The target is an FCP1 homology domain-containing protein from candidate division MSBL1.

Target sequence: MEKSKMAEEGKTESSPSLGDEKFEKNLKVGLDVDGVLCEREVTRTPEECVGVERSRVPVPSHEHEIYIVSSRTKDMGEETRVWLAENGVEYEKLILLEEDSFEGLSEGEIEEKQASFKASAVSELDLDVYVEDQPNVRDHLREHCPDCIVLSPSEAQKAWRFSGYEAD

Starting minibinder: QSLPALTKNELFAELLSIQYRIFRGGGPSEEEFEEIVAQFEELEEREARSGVSEDMSPKMLRVWRRLKEQIEAKIRRRRRQ

In silico complex, binder last:
């Protein structure tokens, strides 16, 4: 039994053999944290970042360039980076809201800043795909970022269901 | 007007699934490979019938075409081996 001969037949060794093909990173994929990578839907403070349960949404970092786009404020940056590392999330860059904290902001001010931020990040990074848990935010992004495919968490799970968790 | 049988989100979610399954390390089994090919051919047929590509931006069309070409090339190479 000689497996080396199988790798050589037909198209010769000069033809590329794809038996050990490397997966080429093709797309820029943006992932929200809250409601997407973690189970907490709303995070307002650094303390709330700690110990949060990881969701089932896969991170296809071997297949695509991964950008974490979070509307958490800068005061949550360290806790967020630690949480991502603890959960084995690999990414190119973590993008946070420019505000230092939510302290002193009304709910209306927070919502406005968060919506504007996500659309800007998607456009400036030229994301191909963005995963967002809130339906109204997905609708907003589809309107303002027509070049980006905006997926729900369940659609992302379907797309990448074989990335290390149970399908369906 | 009847709704398309396929939305852009469904198209890309399924296309990304096909890409992952066919390019993963070690490659699919022969049985999995045939399932993936059938899935891909069905997706192309649904896309053609639905007209969903008519609603894609130029960038989305380029991504769609690039991913299809990569999958097609992989299928051809696997069948030659």
């Amino acid at each position: 039994m000689e497996k080396s001969k199988m790798a050589e037949e037909g198209k010769t060794e000069s033809s590329p053999s794809l038996g050990d093909e490397k997966f080429e990173k093709n797309l820029k994929v943006g992932l929200d944290v809250d409601g997407v990578l973690c189970e907490r839907e709303v995070t307002r403070t650094p303390e709330e970042c700690v110990g949060v349960e990881r969701s089932r949404v896969p991170v296809p970092s071997h297949e695509h360039e991964i950008y974490i786009v979070s509307s958490r404020t800068k005061d949550m940056g360290e806790e967020t980076r630690v949480w991502l590392a603890e959960n084995g999330v690999e990414y190119e860059k973590l993008i946070l809201l420019e505000e230092d904290s939510f302290e002193g902001l009304s709910e209306g001010e927070i919502e406005e800043k968060q919506a504007s931020f996500k659309a800007s990040a998607v456009s400036e990074l030229d994301l191909d795909v963005y995963v967002e848990d809130q339906p109204n935010v997905r609708d907003h992004l589809r309107e303002h970022c027509p070049d980006c495919i905006v997926l729900s968490p369940s659609e992302a799970q379907k797309a990448w269901r074989f990335s290390g968790y149970e399908a369906d | 007007q009847s709704l398309p049988a396929l939305t852009k989100n469904e198209l890309f979610a399924e296309l990304l699934s096909i890409q992952y399954r066919i390019f993963r390390g070690g490659g699919p089994s022969e049985e999995e490979f045939e399932e993936i090919v059938a899935q891909f051919e069905e997706l192309e047929e649904r896309e053609a019938r639905s007209g969903v590509s008519e609603d894609m931006s130029p960038k989305m069309l380029r991504v769609w075409r690039r991913l299809k070409e990569q999958i097609e090339a992989k299928i051809r190479r696997r069948r030659r081996q």

Every structure and outcome here is a computed prediction, and none comes from a binding experiment.

## Round 1: Positions 8 and 59

Lys8→Met/Lys59→Phe ranked far lower than the starting design, our first reference, and yielded no reliable binding pose. The binder's Lys8, in helix 1, had only grazed target Ile149. But Lys59, in helix 3, had formed salt bridges with target Asp126 and Asp128 and hydrogen bonds to the backbone of Asp126 and Leu127. Phenylalanine can do neither, which makes it the likelier culprit, though the substitutions were not separated.

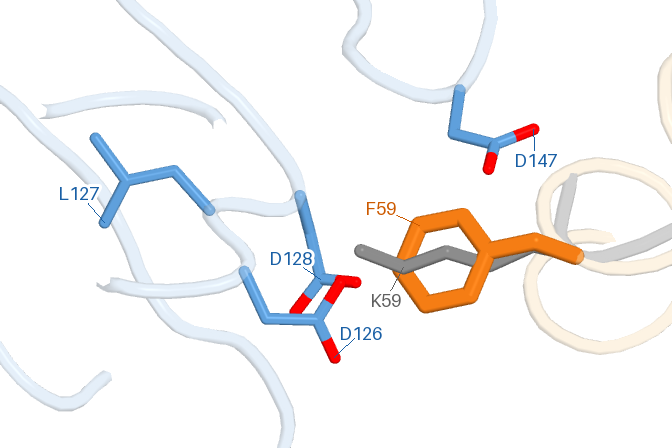
Lys59→Phe, laid onto the earlier pose near target Asp126, Leu127, Asp128 and Asp147, with the old side chain gray, the new one orange and target residues blue. Dashes in these pictures mark polar contacts in a single prediction; the discussion ignores those that don't recur across predictions.

## Round 2: Positions 66 and 70

Arg66→Pro/Gln70→Trp also ranked far lower. Both original helix 3 residues had hydrogen-bonded to target Asn26. Now the tryptophan leaned against target Phe23, the proline hardly reached it, and the binder shifted, costing its Asn9 a hydrogen bond to target Glu155. Proline tends to disrupt helices, so the backbone may have suffered too.

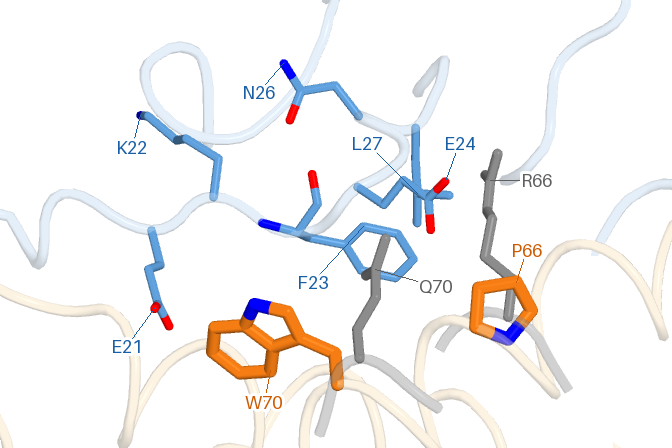
Arg66→Pro/Gln70→Trp beside target Phe23 and Asn26.

## Round 3: Positions 17 and 60

With Ser17→Thr/Met60→Phe, the design ranked far lower and had no dependable pose. The binder's Ser17, in helix 1, had sat backbone to backbone with target Ala159, sharing a hydrogen bond. Met60, in helix 3, had rested along target Asp147, Cys148 and Ile149. Either a branched threonine or a rigid ring might have crowded these close fits.

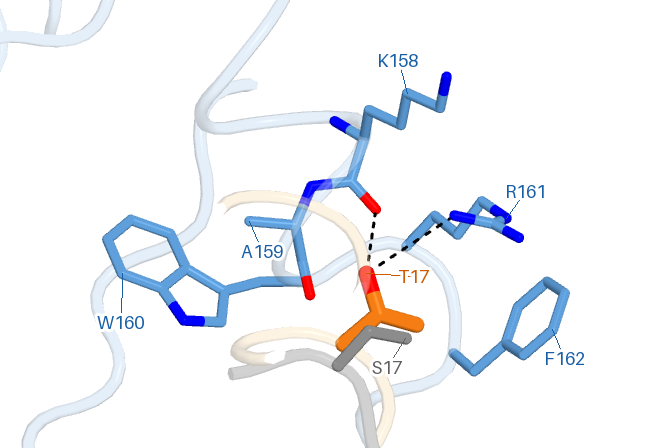
Ser17→Thr near target Lys158, Ala159 and Trp160.

## Round 4: Positions 19 and 20

Gln19→Phe/Tyr20→Phe, both in helix 1, ranked lower. Position 19 stayed marginal to the interface. The ring at 20, now without its hydroxyl, left target Glu63 and Phe162 for Pro60, His64 and Trp160. The binder moved, and its Asn9 again lost target Glu155. Perhaps the hydroxyl suited that partly polar surface, but we cannot assign the loss to one substitution.

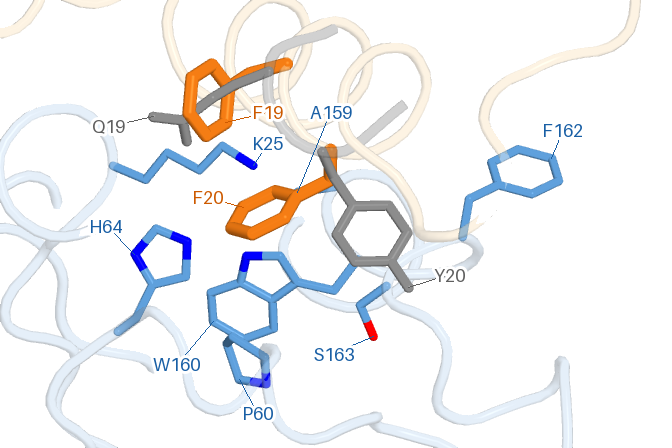
Gln19→Phe/Tyr20→Phe with target Lys25, Pro60, His64, Trp160 and Phe162.

## Round 5: Position 16

Leu16→Ile left the ranking about where it was. The leucine, in helix 1, had nestled against target Ala159 and Trp160, whereas isoleucine only brushed them. Binder Ser17 lost its hold on Ala159, but binder Ala13 met that residue and Tyr20 gained a hydrogen bond to target His64. The gains and losses may have cancelled.

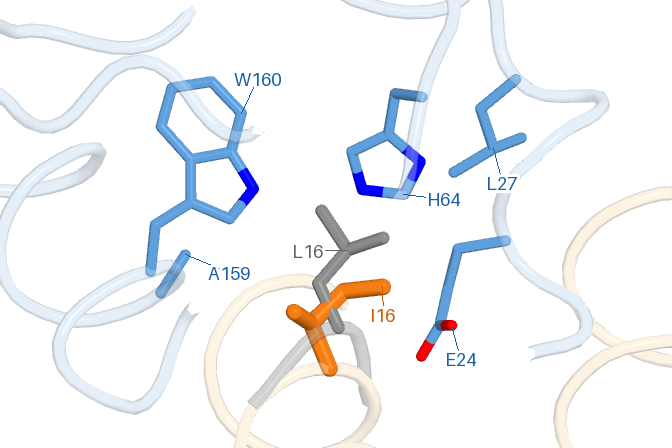
Leu16→Ile among target Leu27, His64, Ala159 and Trp160.

## Round 6: Position 67

Leu67→Met ranked level with the reference. Both side chains reached from helix 3 just to the edge of target Leu27, so trading one hydrophobic residue for another presumably mattered little.

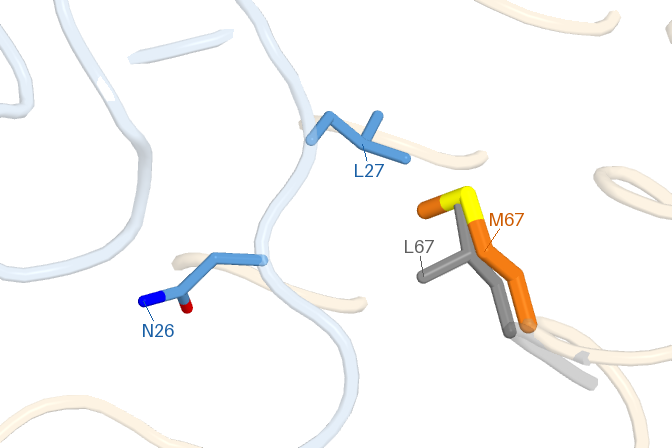
Leu67→Met near target Asn26 and Leu27.

## Round 7: Position 57

Ser57→Ile, on its own, ranked far lower, and no trustworthy pose emerged. The binder's serine, in the loop before helix 3, had hydrogen-bonded to target Asp147. Isoleucine offers that carboxylate only hydrocarbon, which suggests that the small polar contact mattered a great deal.

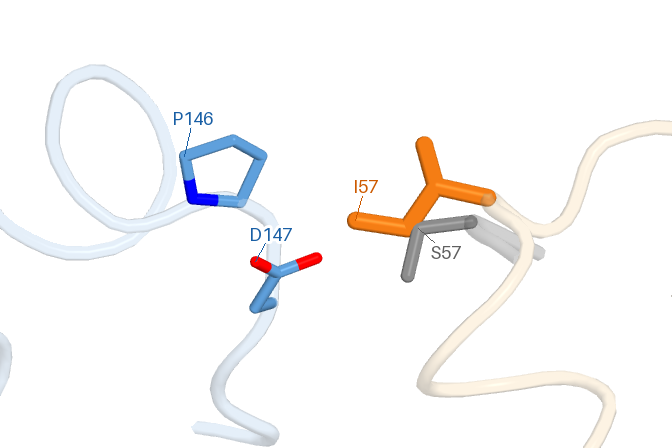
Ser57→Ile beside target Pro146 and Asp147.

## Round 8: Position 23

The ranking hardly moved with Phe23→Tyr. This helix 1 residue lay against the target's own Phe23, and tyrosine kept that aromatic contact. Its hydroxyl found no partner, and a new hydrogen bond from binder Arg66 to target Asn26 brought no evident benefit.

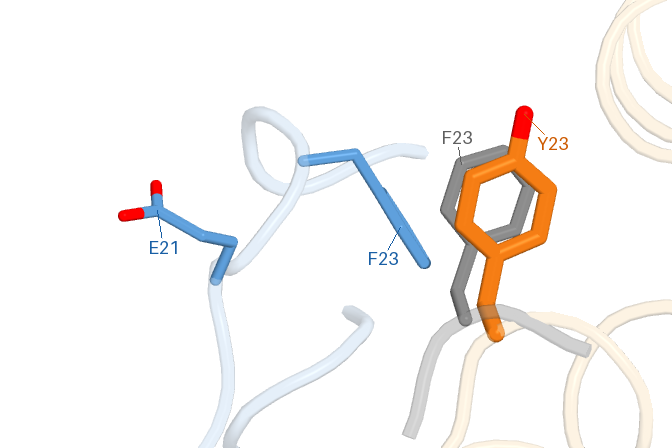
The binder's Phe23→Tyr next to target Glu21 and Phe23.

## Round 9: Positions 23 and 66

Phe23→Met/Arg66→Lys ranked much the same as the reference. Methionine still covered target Phe23, and lysine preserved arginine's hydrogen bond to the backbone of target Asn26. Each apparently did its predecessor's job, so position 23 did not seem to need a ring.

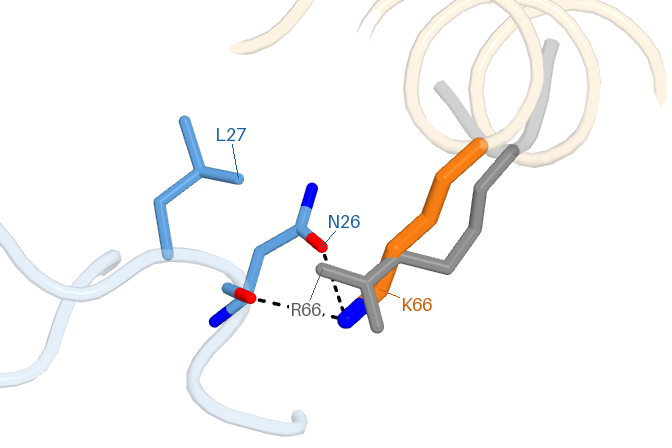
Arg66→Lys with target Asn26 and Leu27.

## Round 10: Positions 19 and 60

Gln19→Leu/Met60→Thr ranked neither clearly higher nor lower. The leucine reached target Phe23, while the threonine hydrogen-bonded to the backbone of target Pro146 and Asp147 and stayed against Ile149. However, the pose shifted: binder Asn9 lost its bond to the target's Val150 backbone, and binder Val63 left target Leu27. Those losses may have offset the new bonds.

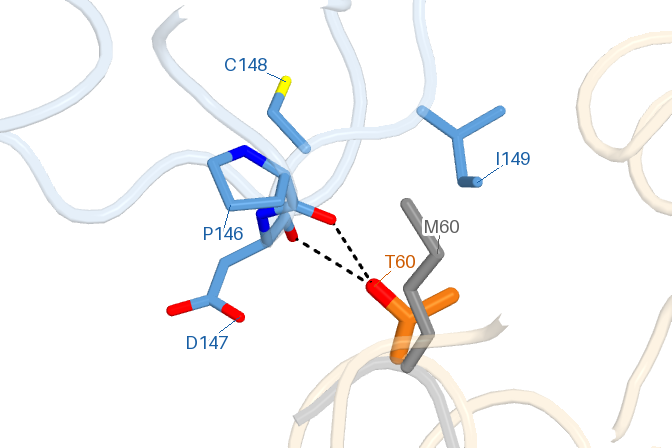
Met60→Thr along target Pro146, Asp147, Cys148 and Ile149.

## Round 11: Positions 12 and 57

Phe12→Tyr/Ser57→Phe ranked lower. In helix 1, tyrosine maintained the contact with target Ile149. The ring at 57 lay over target Pro146 and Asp147 without replacing serine's hydrogen bond, and the binder changed position. Given round 7, that missing bond is the natural suspect, although the tyrosine may have contributed.

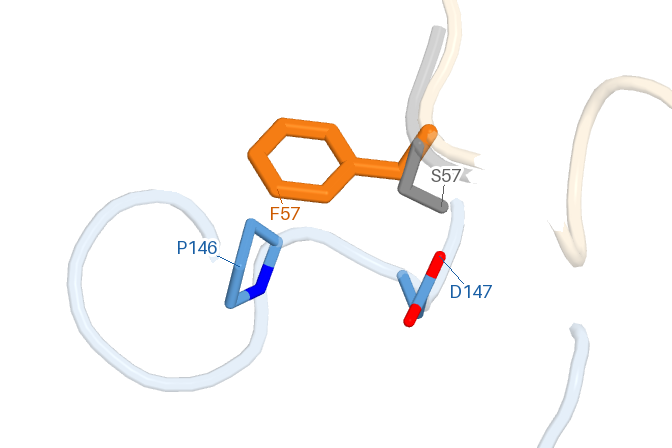
Ser57→Phe beside target Pro146 and Asp147.

## Round 12: Position 60

Met60→Gln ranked higher and became the new reference. Glutamine kept methionine's contacts with target Asp147 and Ile149, gave up Cys148, and added a hydrogen bond to the backbone of Pro146. Binder Lys8 also settled against Ile149. A flexible chain with a polar tip seems to suit this spot, where an exposed backbone lies beside a hydrophobic residue. Threonine had reached that backbone too, but in a shifted pose and alongside another substitution.

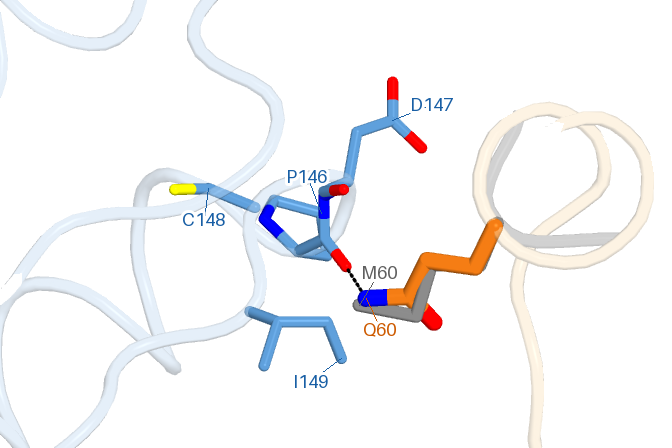
Met60→Gln along target Pro146, Asp147, Cys148 and Ile149.

## Round 13: Positions 29 and 57

Against the Gln60 reference, Ser29→Ala/Ser57→Tyr ranked lower. Position 29, in a binder loop, made no lasting target contact either way. Tyrosine covered target Pro146 and Asp147, but the hydrogen bond to Asp147 disappeared, as did binder Asn9's bond to target Glu155. A hydroxyl at the far end of a ring was probably too distant to stand in for serine's.

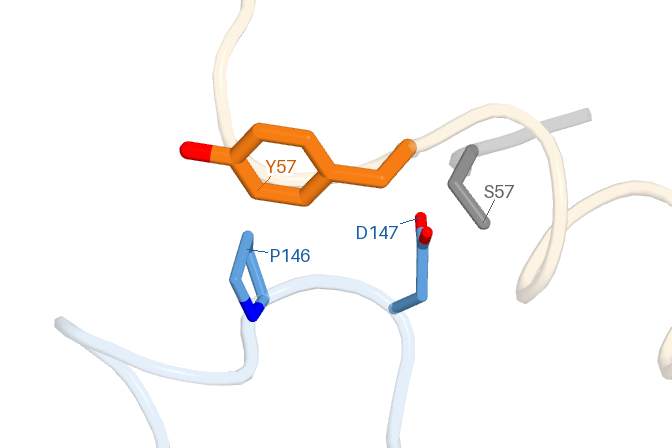
Ser57→Tyr beside target Pro146 and Asp147.

## Round 14: Position 32

Glu32→Arg ranked lower, although neither side chain, out on helix 2, engaged the target consistently. Elsewhere, binder Arg24 gained a salt bridge with target Glu63, while Lys8 lost target Ile149 and Asn9 lost Glu155. The contacts do not explain how this charge reversal acted from a distance.

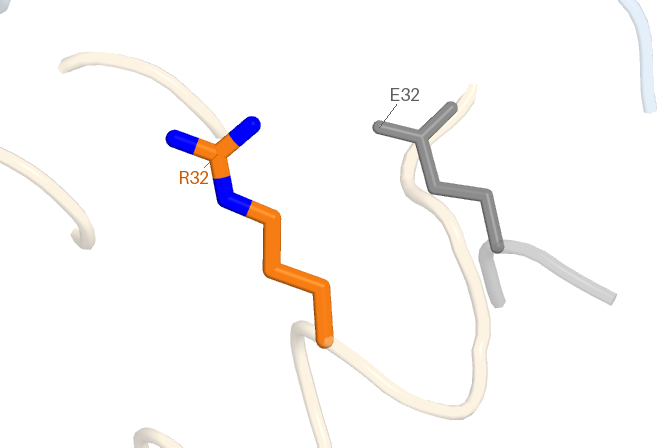
Glu32→Arg, with the old binder laid onto the new pose and no target residue close enough to draw.

## Round 15: Positions 13 and 57

Ala13→Val/Ser57→Thr ranked higher, and both substitutions joined Gln60 in the reference. In helix 1, alanine had scarcely reached target Glu155 and Ala159, whereas valine fitted against both and against Lys158. Threonine retained the hydrogen bond to target Asp147 and added contact with Pro146. It branches like isoleucine but keeps a hydroxyl near the backbone, plausibly the feature that counted. Either substitution, or both, could have produced the gain.

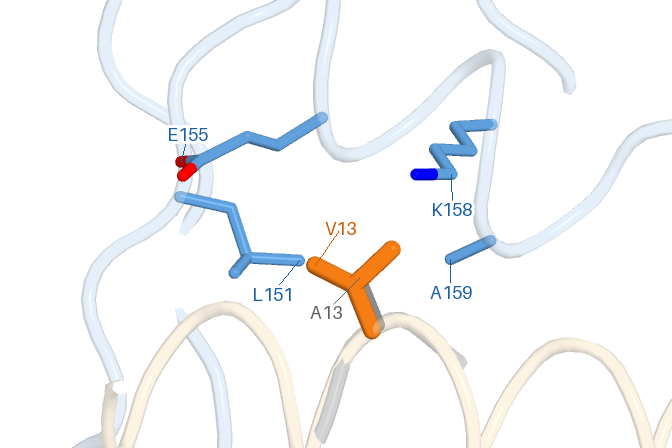
Ala13→Val among target Leu151, Glu155, Lys158 and Ala159.

## Round 16: Position 67

Leu67→Val made no real difference to the ranking and was not kept. Valine only skimmed target Asn26 and Leu27. As with methionine earlier, this binder position seemed too peripheral for a modest change in shape to matter.

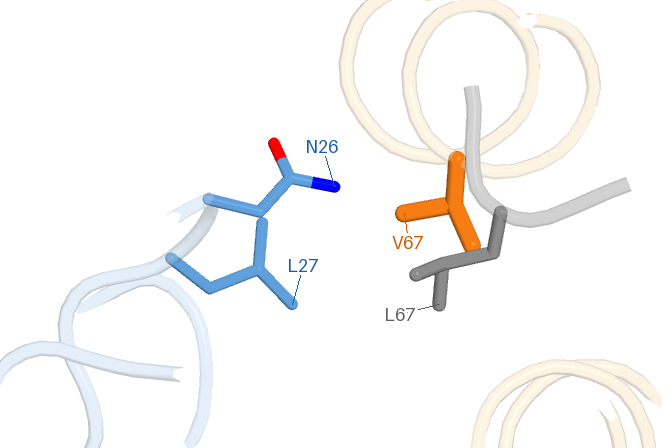
Leu67→Val near target Asn26 and Leu27.

## What the predictions favor

The best design overall came from round 15 and carried Ala13→Val/Ser57→Thr/Met60→Gln. It ranked far higher than the starting design, with a confidently predicted interface.

Final minibinder: QSLPALTKNELFVELLSIQYRIFRGGGPSEEEFEEIVAQFEELEEREARSGVSEDMTPKQLRVWRRLKEQIEAKIRRRRRQ

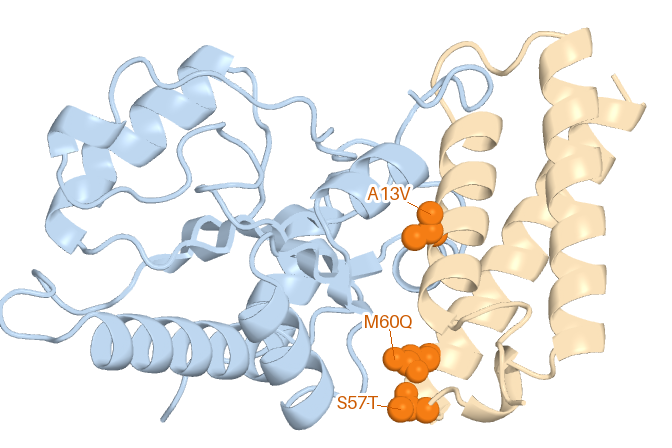
The final complex, with the target pale blue, the binder pale orange and the side chains that differ from the start as orange spheres.

So what does this target want? Around its Asp126, Asp128, Pro146 and Asp147, the predictions favor well-placed polar groups on the binder: a positive lysine at 59, a short hydroxyl side chain at 57, and glutamine at 60 to reach the backbone while staying against target Ile149. Val63 adds a hydrophobic contact with target Leu27.

Along helix 1, the favored binder has Asn9 hydrogen-bonding to target Val150 and Glu155, and Lys8 and Phe12 against Ile149. Compact Val13, hydrophobic Leu16 and small Ser17 surround target Ala159, while Tyr20 spans Glu63, Trp160, Arg161 and Phe162. Binder positions 16, 23, 66 and 67 tolerated conservative substitutions, without gain.

The clearest thing to avoid is a hydrophobic or aromatic residue at binder position 57, and arginine at 32 was also unfavorable. Phenylalanine at 59 or 60, threonine at 17, phenylalanines at 19 and 20, and proline at 66 with tryptophan at 70 deserve caution, though each was tested only in a pair. The gains in predicted binding came from modest substitutions that kept the existing hydrogen bonds and added contacts beside them.